The target was the DUF4351 domain-containing protein of Lysinibacillus sp. FSL H8-0500.

Target sequence: MTLAEILRNEGREEGRQEGRQEGEMQALSRMTIIQLTQKFGELPEKLKHRISQANIEALNQIVSNIFTFSDLDEVKGYLFQ

Starting antibody Fv: VH: QVQLVQSGAEVKKPGSSVKVSCKASGGNIRRDPVSWVRQAPGQGLEWMGWIKSINRSTNYAQKFQGRVIITADESSNTAYMELNSLKSEDTAVYYCAKAEEGSGSYGGSTSRSGFGIWGQGTMVTVSS VL: DIVLTQTPLSLPVSLGDQASISCRSSQSLDDEDGTPVLHWYLQKPGQSPKLLIYKVSNRASGVPDRFSGSGSGTDFTLKISRVEAEDLGVYFCSQVDYSFRRTFGAGTKLELK

Modelled complex:
């Protein structure tokens, strides 16, 4: 295996990991939006954007508590802190 | 149409505890937070905390953290506020309050809505 | 905690006067959605507070249109275009954060001269 092949393999593996992590976050945020839309109806565009930018911990908190939410202000509480 | 009816006035000694009840009728308290607010004689309103009884989550004002316990009994549709280690400065009228149903999206109340529904108040007097 | 400062603390009026009450917050109440969450209450002697205005400018059910609210950021105003006897009492502003914690202003007593 040449040095060039080693460097190409490292670049491919790093890109694969980054794509997997981004794909997992995109899937979780999409599912969060779907669940919230089913419960509350069409979400404001700013709220959808915030959900798309949220970290995995915030998204998991939202999903874990979705059945107890009374309104969208409770969702915002997990996103703005 | 929702009404909040509170327990009667109480006279307490310093160092004791009080537990005020707030019974809802014409609706239930399961999903909407019930808050407690007090008012010392001649003074303003002071928010103490809320409970959301569906999951029994609570949030207390820092001033009362460690002294206040807010609970709810869904079967009797009643919220309670217990204040421990009473001092003379705890003499006040204590109110329960909540938002009106249907003030939020899809007929649910908004957790950040105004208090449209208030109990009649409970005078608690702390004196030696 | 967010501090709300009301001015004036006492507002003497004659019936029929216009009245204006200020509420200033220690922090901006602007929301990402652009609508601050600030409420106004009236408490008449011997009664529980009653909601007048919610979310800056929306009148609660049954509140006459002589009451109006405005403001943004840190500065908010309640106006009564023509004071009537039933409007006398103490007015409180209130804010609500995203943890649903609330604070109140100290109150403004609207009273006859």

All structures and outcomes described here were computational predictions, and none was measured in a laboratory.

## Mutant 1

Weaker binding was computed for H:Tyr106Phe with L:Tyr98Met (H: and L: mark the binder's heavy and light chains, target residues have no prefix, and each chain is numbered sequentially). The mutations removed a hydroxyl from CDR-H3 and an aromatic ring from CDR-L3. Neither this mutant nor the starting design could be placed reliably on the target, so contacts could not explain the decline. The starting design remained the baseline.

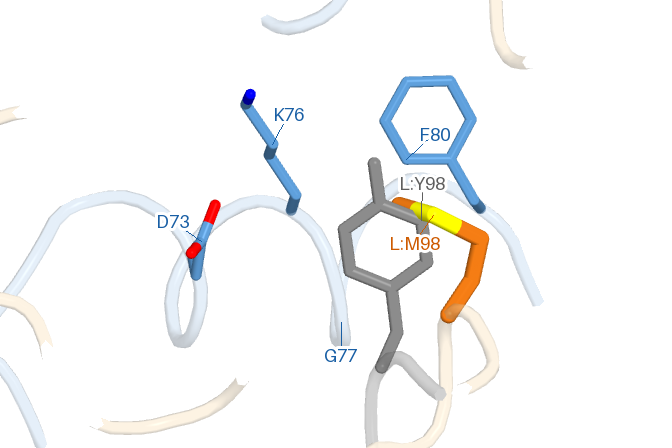
L:Tyr98Met, with the old side chain in gray, the new one in orange, and target Asp73, Lys76, Gly77 and Phe80 in blue. Each close-up shows one of several predicted models, with close polar atoms joined by dashes; some don't hold up in repeat predictions, and the text doesn't count them.

## Mutant 2

With H:Tyr106Asn and H:Arg112Gln, the design was predicted to rank below the baseline as a binder. Neutral amides replaced a ring and a positive charge in CDR-H3, but the binding mode stayed uncertain and offered no explanation.

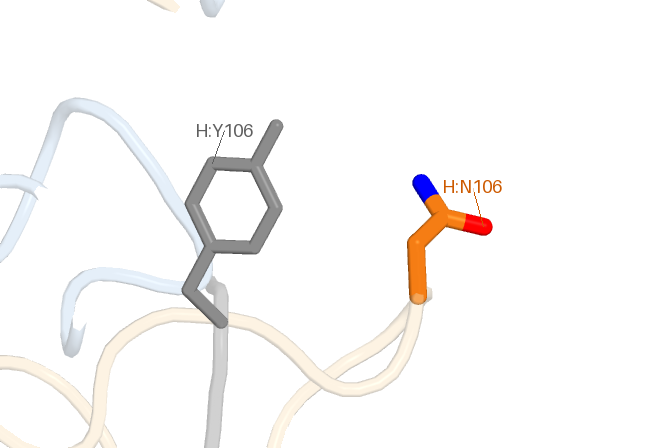
H:Tyr106Asn, with the old binder laid onto the new pose and no target residue close enough to draw.

## Mutant 3

H:Gly108Thr with L:Glu32His had essentially no predicted effect on binding. A branched, polar residue replaced a flexible glycine in CDR-H3, and CDR-L1 lost a negative charge. The complex remained poorly defined, and neither mutation was kept.

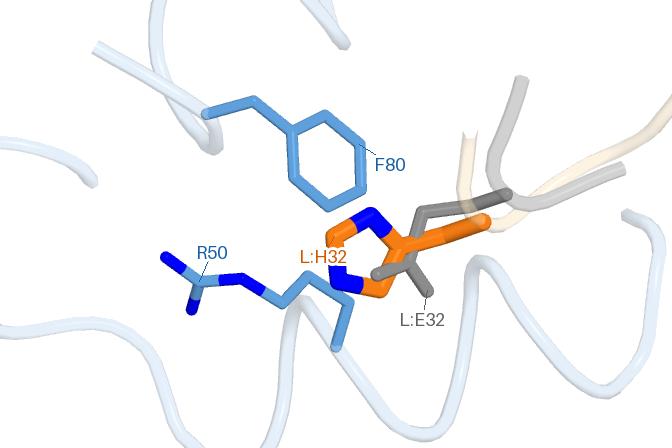
L:Glu32His with target Arg50 and Phe80.

## Mutant 4

There was reason to expect that H:Ser109Ala with L:Asp31Glu made binding neither stronger nor weaker. These conservative changes, one deleting a hydroxyl and the other lengthening an acidic side chain, left the binder's orientation unresolved. The baseline was unchanged.

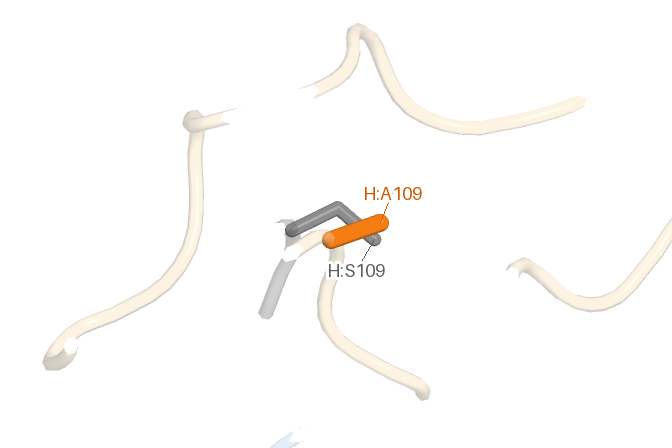
H:Ser109Ala, with no target residue near enough to be shown.

## Mutant 5

H:Glu101Arg and H:Gly108Leu were predicted to render the design far more potent at binding the target. A defined interface emerged, with both CDR-H3 residues taking part. H:Arg101 donated a hydrogen bond to the backbone of Ser70, while H:Leu108 lay against Phe40 and Leu72 and formed a main-chain hydrogen bond with the latter.

Leucine plausibly covered a hydrophobic patch that glycine could not, and arginine may have suited the acidic surroundings of Asp71 better than glutamate. Their contributions could not be separated, and both entered the new baseline.

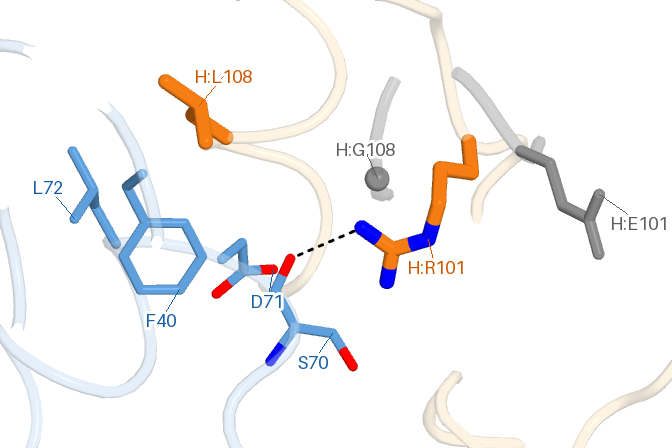
H:Gly108Leu and H:Glu101Arg with target Phe40, Ser70, Asp71 and Leu72, the old binder laid onto the new pose.

## Mutant 6

The modelled complex bearing H:Gly107Pro and H:Leu108Gly was far looser than that of the baseline. H:Gly108 preserved the main-chain bond to Leu72 but had no side chain to rest on Phe40 and Leu72. H:Pro107 only grazed Leu72, much as glycine had grazed Ser70 and Asp71. Lost hydrophobic contact was a likely cause, although proline may also have constrained the loop. Both mutations were discarded.

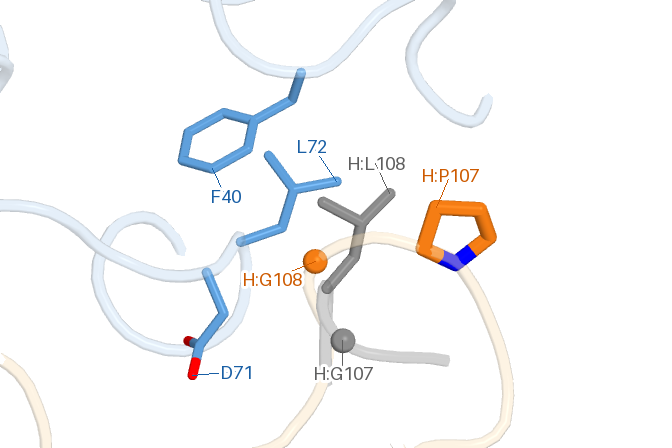
H:Leu108Gly and H:Gly107Pro with target Phe40, Asp71 and Leu72.

## Mutant 7

Tighter binding was computed for H:Arg31Trp with H:Ala99Val. In CDR-H1, arginine had placed a positive charge near Lys39. Tryptophan removed that presumed repulsion and laid its broad ring against Thr68 and Phe69, while the backbone hydrogen bond to Ser70 survived.

Nearby, H:Arg101 exchanged its bond to Ser70 for a salt bridge with Asp71, and H:Lys52 stopped packing against Glu74. Neither H:Ala99 nor H:Val99 engaged the target consistently, though an indirect contribution remained possible. This mutant became the baseline.

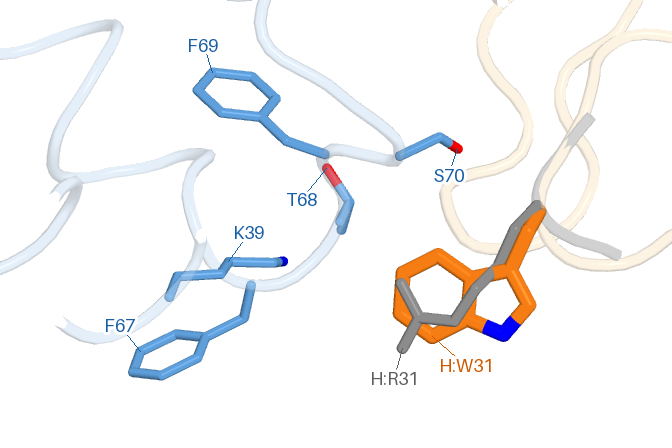
H:Arg31Trp with target Lys39, Phe67, Thr68, Phe69 and Ser70.

## Mutant 8

With H:Ser111Phe and L:Asp31Ala, the design was expected to rank alongside the baseline as a binder. Phenylalanine gave up the serine's hydrogen bonds to Asp71 and leaned on Asp71 and Glu74, keeping the backbone bond to Asp73. Alanine abolished the salt bridge from L:Asp31 to Lys76. Meanwhile, H:Trp31 and H:Arg101 gained contacts with Ser70, and H:Ser109 bonded to Lys76. Gains and losses may have cancelled, and the baseline was retained.

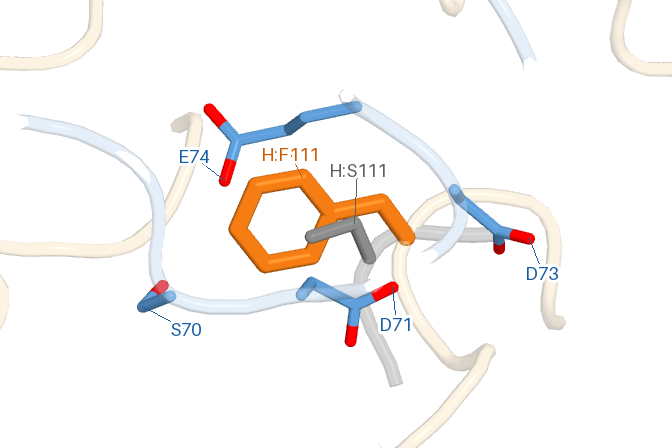
H:Ser111Phe with target Ser70, Asp71, Asp73 and Glu74.

## Mutant 9

H:Gly107Lys with L:Glu32Tyr was predicted to be favorable for binding. L:Glu32 had rested only on Phe80, whereas tyrosine also reached Lys46, Leu47 and Lys76. An aromatic ring plausibly suited this surface, since the methylene stems of lysines can extend a nonpolar patch. H:Lys107 merely brushed Asp71, although its charge may have helped. Both mutations were carried forward, despite L:Asp31 now lying near the similarly charged Asp73.

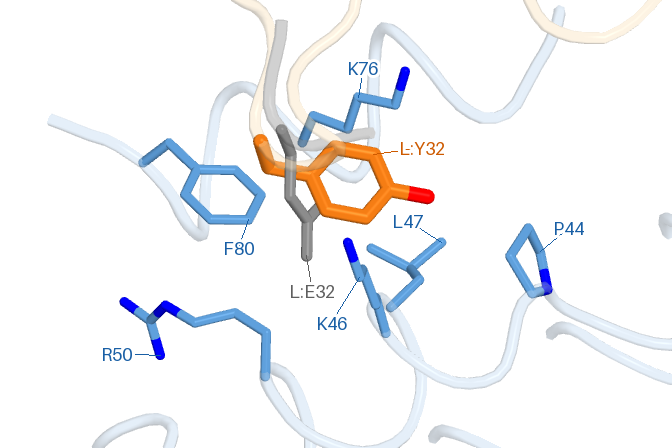
L:Glu32Tyr with target Pro44, Lys46, Leu47, Arg50, Lys76 and Phe80.

## Mutant 10

There was reason to expect that H:Ile54Val with L:Tyr32Arg weakened binding. Valine maintained the CDR-H2 contact with Thr68, but arginine kept only Phe80 among the tyrosine's partners, and its charge was probably ill suited to a patch bordered by lysines. Packing of H:Trp31 against Phe69 and of H:Arg101 against Ser70 also disappeared. A new salt bridge from L:Asp33 to Lys76 and relief of the repulsion at Asp73 apparently did not compensate, so the baseline stood.

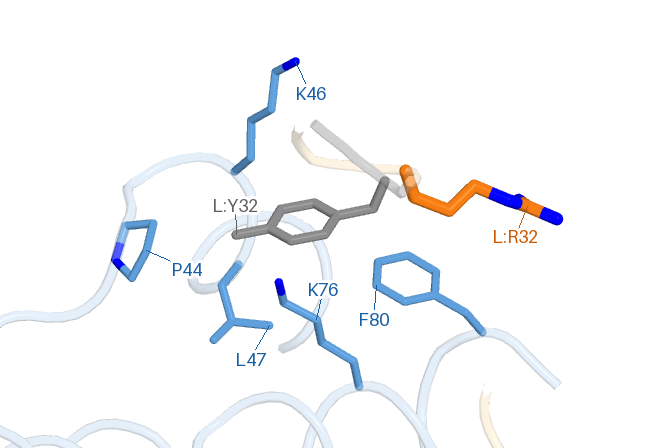
L:Tyr32Arg with target Pro44, Lys46, Leu47, Lys76 and Phe80.

## Mutant 11

H:Ser109Gly and L:Tyr32Gln were predicted to render the design a far less potent binder, and neither was kept. Glutamine also retained only Phe80, suggesting that the ring's shape mattered at this site apart from any charge effect. H:Gly109, like serine, scarcely reached Asp71 and Asp73, yet its flexibility may have unsettled CDR-H3: H:Arg101 lost its packing against Ser70 and Asp71, and H:Leu108 lost Phe40. The salt bridge from L:Asp33 to Lys76 appeared again.

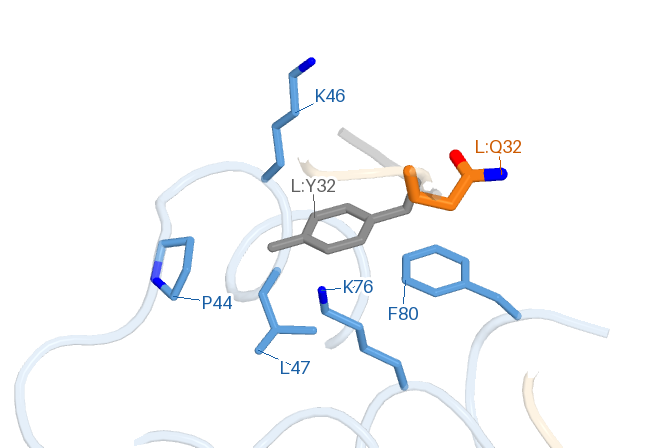
L:Tyr32Gln with target Pro44, Lys46, Leu47, Lys76 and Phe80.

## Mutant 12

The complex bearing H:Thr110Ile and L:Tyr98Phe was predicted to be looser than the baseline complex. Phenylalanine preserved the tyrosine's contacts with Lys76 and Phe80. H:Ile110 kept the backbone bond to Asp71 and added one to Asp73, which also bonded to H:Ser109. Apart from H:Arg112 approaching the positively charged Lys76, the contacts did little to explain the decline. The pair was dropped.

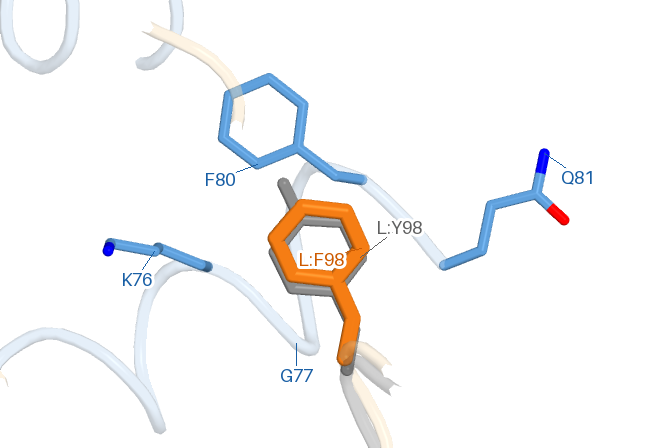
L:Tyr98Phe with target Lys76, Gly77, Phe80 and Gln81.

## Mutant 13

Weaker binding was computed for H:Trp31Ile with H:Arg101His. The smaller isoleucine touched Ser70 but lost Thr68, Phe69 and the backbone hydrogen bond. Histidine, shorter than arginine and mostly uncharged, forfeited the salt bridge with Asp71 and only skimmed Ser70. Hydrogen bonds from H:Lys52 to Ser70 and H:Asn55 to Thr68 also vanished, although CDR-H3 gained bonds to Asp73. Either mutation could have been responsible, and the baseline was kept.

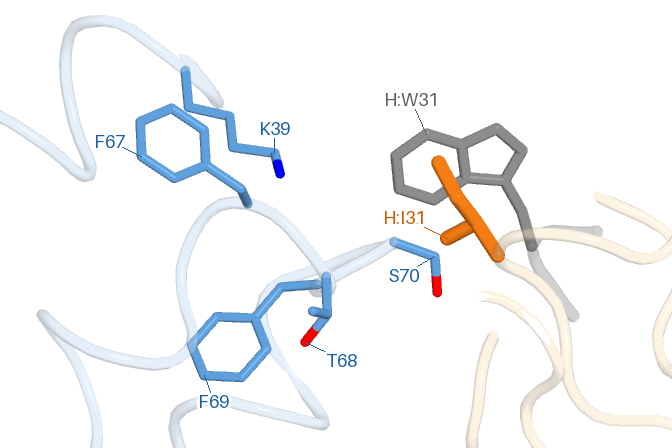
H:Trp31Ile with target Lys39, Phe67, Thr68, Phe69 and Ser70.

## Mutant 14

With H:Ser109Asn and L:Tyr98Arg, the design was predicted to rank far below the baseline as a binder. Asparagine gained a hydrogen bond to Lys76, and arginine stayed against Phe80 and bonded to its backbone. However, the packing of L:Tyr98 against Lys76 was lost, as was that of L:Tyr32 against Leu47 and H:Arg101 against Ser70. The added polar bonds seemed a poor exchange for this close fit, and neither mutation was adopted.

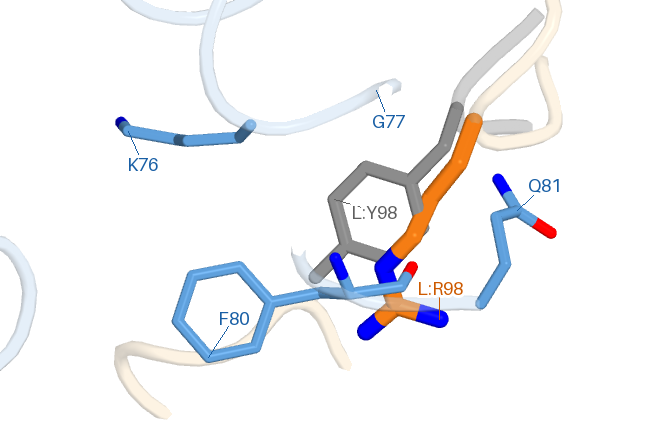
L:Tyr98Arg with target Lys76, Gly77, Phe80 and Gln81.

## Mutant 15

H:Leu108Tyr with L:Tyr32Asp was computed to be strongly unfavorable for binding. The bulkier H:Tyr108 still met Leu72 but lost Phe40, and its main-chain bond moved from Leu72 to Asp73, suggesting a shifted loop. L:Asp32 contacted Lys46 and Phe80 and made a backbone hydrogen bond to Lys46, but no longer reached Leu47 or Lys76. Both nonpolar patches thus lost coverage, and the baseline was retained.

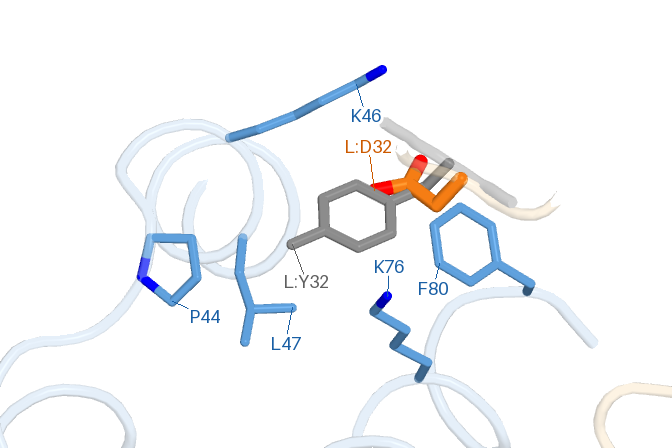
L:Tyr32Asp with target Pro44, Lys46, Leu47, Lys76 and Phe80.

## The final design

The best design overall was mutant 9, predicted to bind far better than the starting Fv. It carried H:Arg31Trp, H:Ala99Val, H:Glu101Arg, H:Gly107Lys, H:Gly108Leu and L:Glu32Tyr, and its interface was modelled with confidence.

Final sequence: VH: QVQLVQSGAEVKKPGSSVKVSCKASGGNIRWDPVSWVRQAPGQGLEWMGWIKSINRSTNYAQKFQGRVIITADESSNTAYMELNSLKSEDTAVYYCAKVERGSGSYKLSTSRSGFGIWGQGTMVTVSS VL: DIVLTQTPLSLPVSLGDQASISCRSSQSLDDYDGTPVLHWYLQKPGQSPKLLIYKVSNRASGVPDRFSGSGSGTDFTLKISRVEAEDLGVYFCSQVDYSFRRTFGAGTKLELK

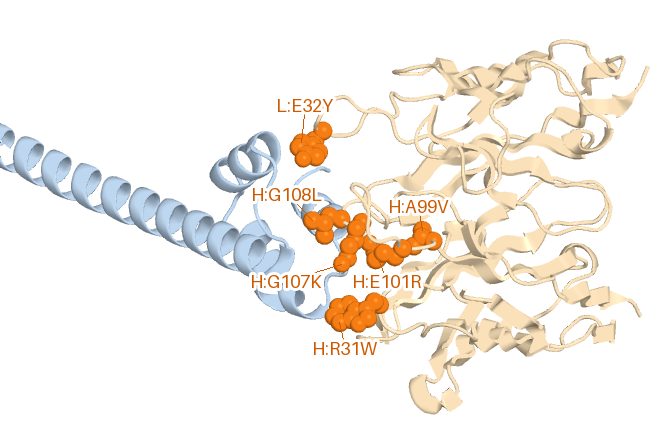
The final complex, with the target in pale blue, the binder in pale orange and side chains that differ from the start as orange spheres.

Because mutations came in pairs, the preferences at single positions remained inferences. In CDR-H3, the predictions favored an aliphatic side chain, H:Leu108, against Phe40 and Leu72, and a long cation, H:Arg101, beside Asp71. Backbone hydrogen bonds tied H:Thr110 through H:Arg112 to Asp71 and Asp73. They also favored a large aromatic, H:Trp31, over Thr68 and Phe69, supported at Thr68 by H:Lys52, H:Ile54 and H:Asn55. On the light chain they favored tyrosines, with L:Tyr32 spanning Lys46, Leu47, Lys76 and Phe80 and L:Tyr98 sharing the last two, while L:Phe100 lay against Asp73 and Glu74.

The predictions disfavored designs with arginine or isoleucine in place of H:Trp31, histidine in place of H:Arg101, or glycine or tyrosine in place of H:Leu108. The same held for charged or amide replacements of L:Tyr32 and for every replacement of L:Tyr98 tried, even phenylalanine. Overall, they favored keeping the target's nonpolar patches covered by well-fitting side chains over trading that coverage for extra hydrogen bonds or salt bridges.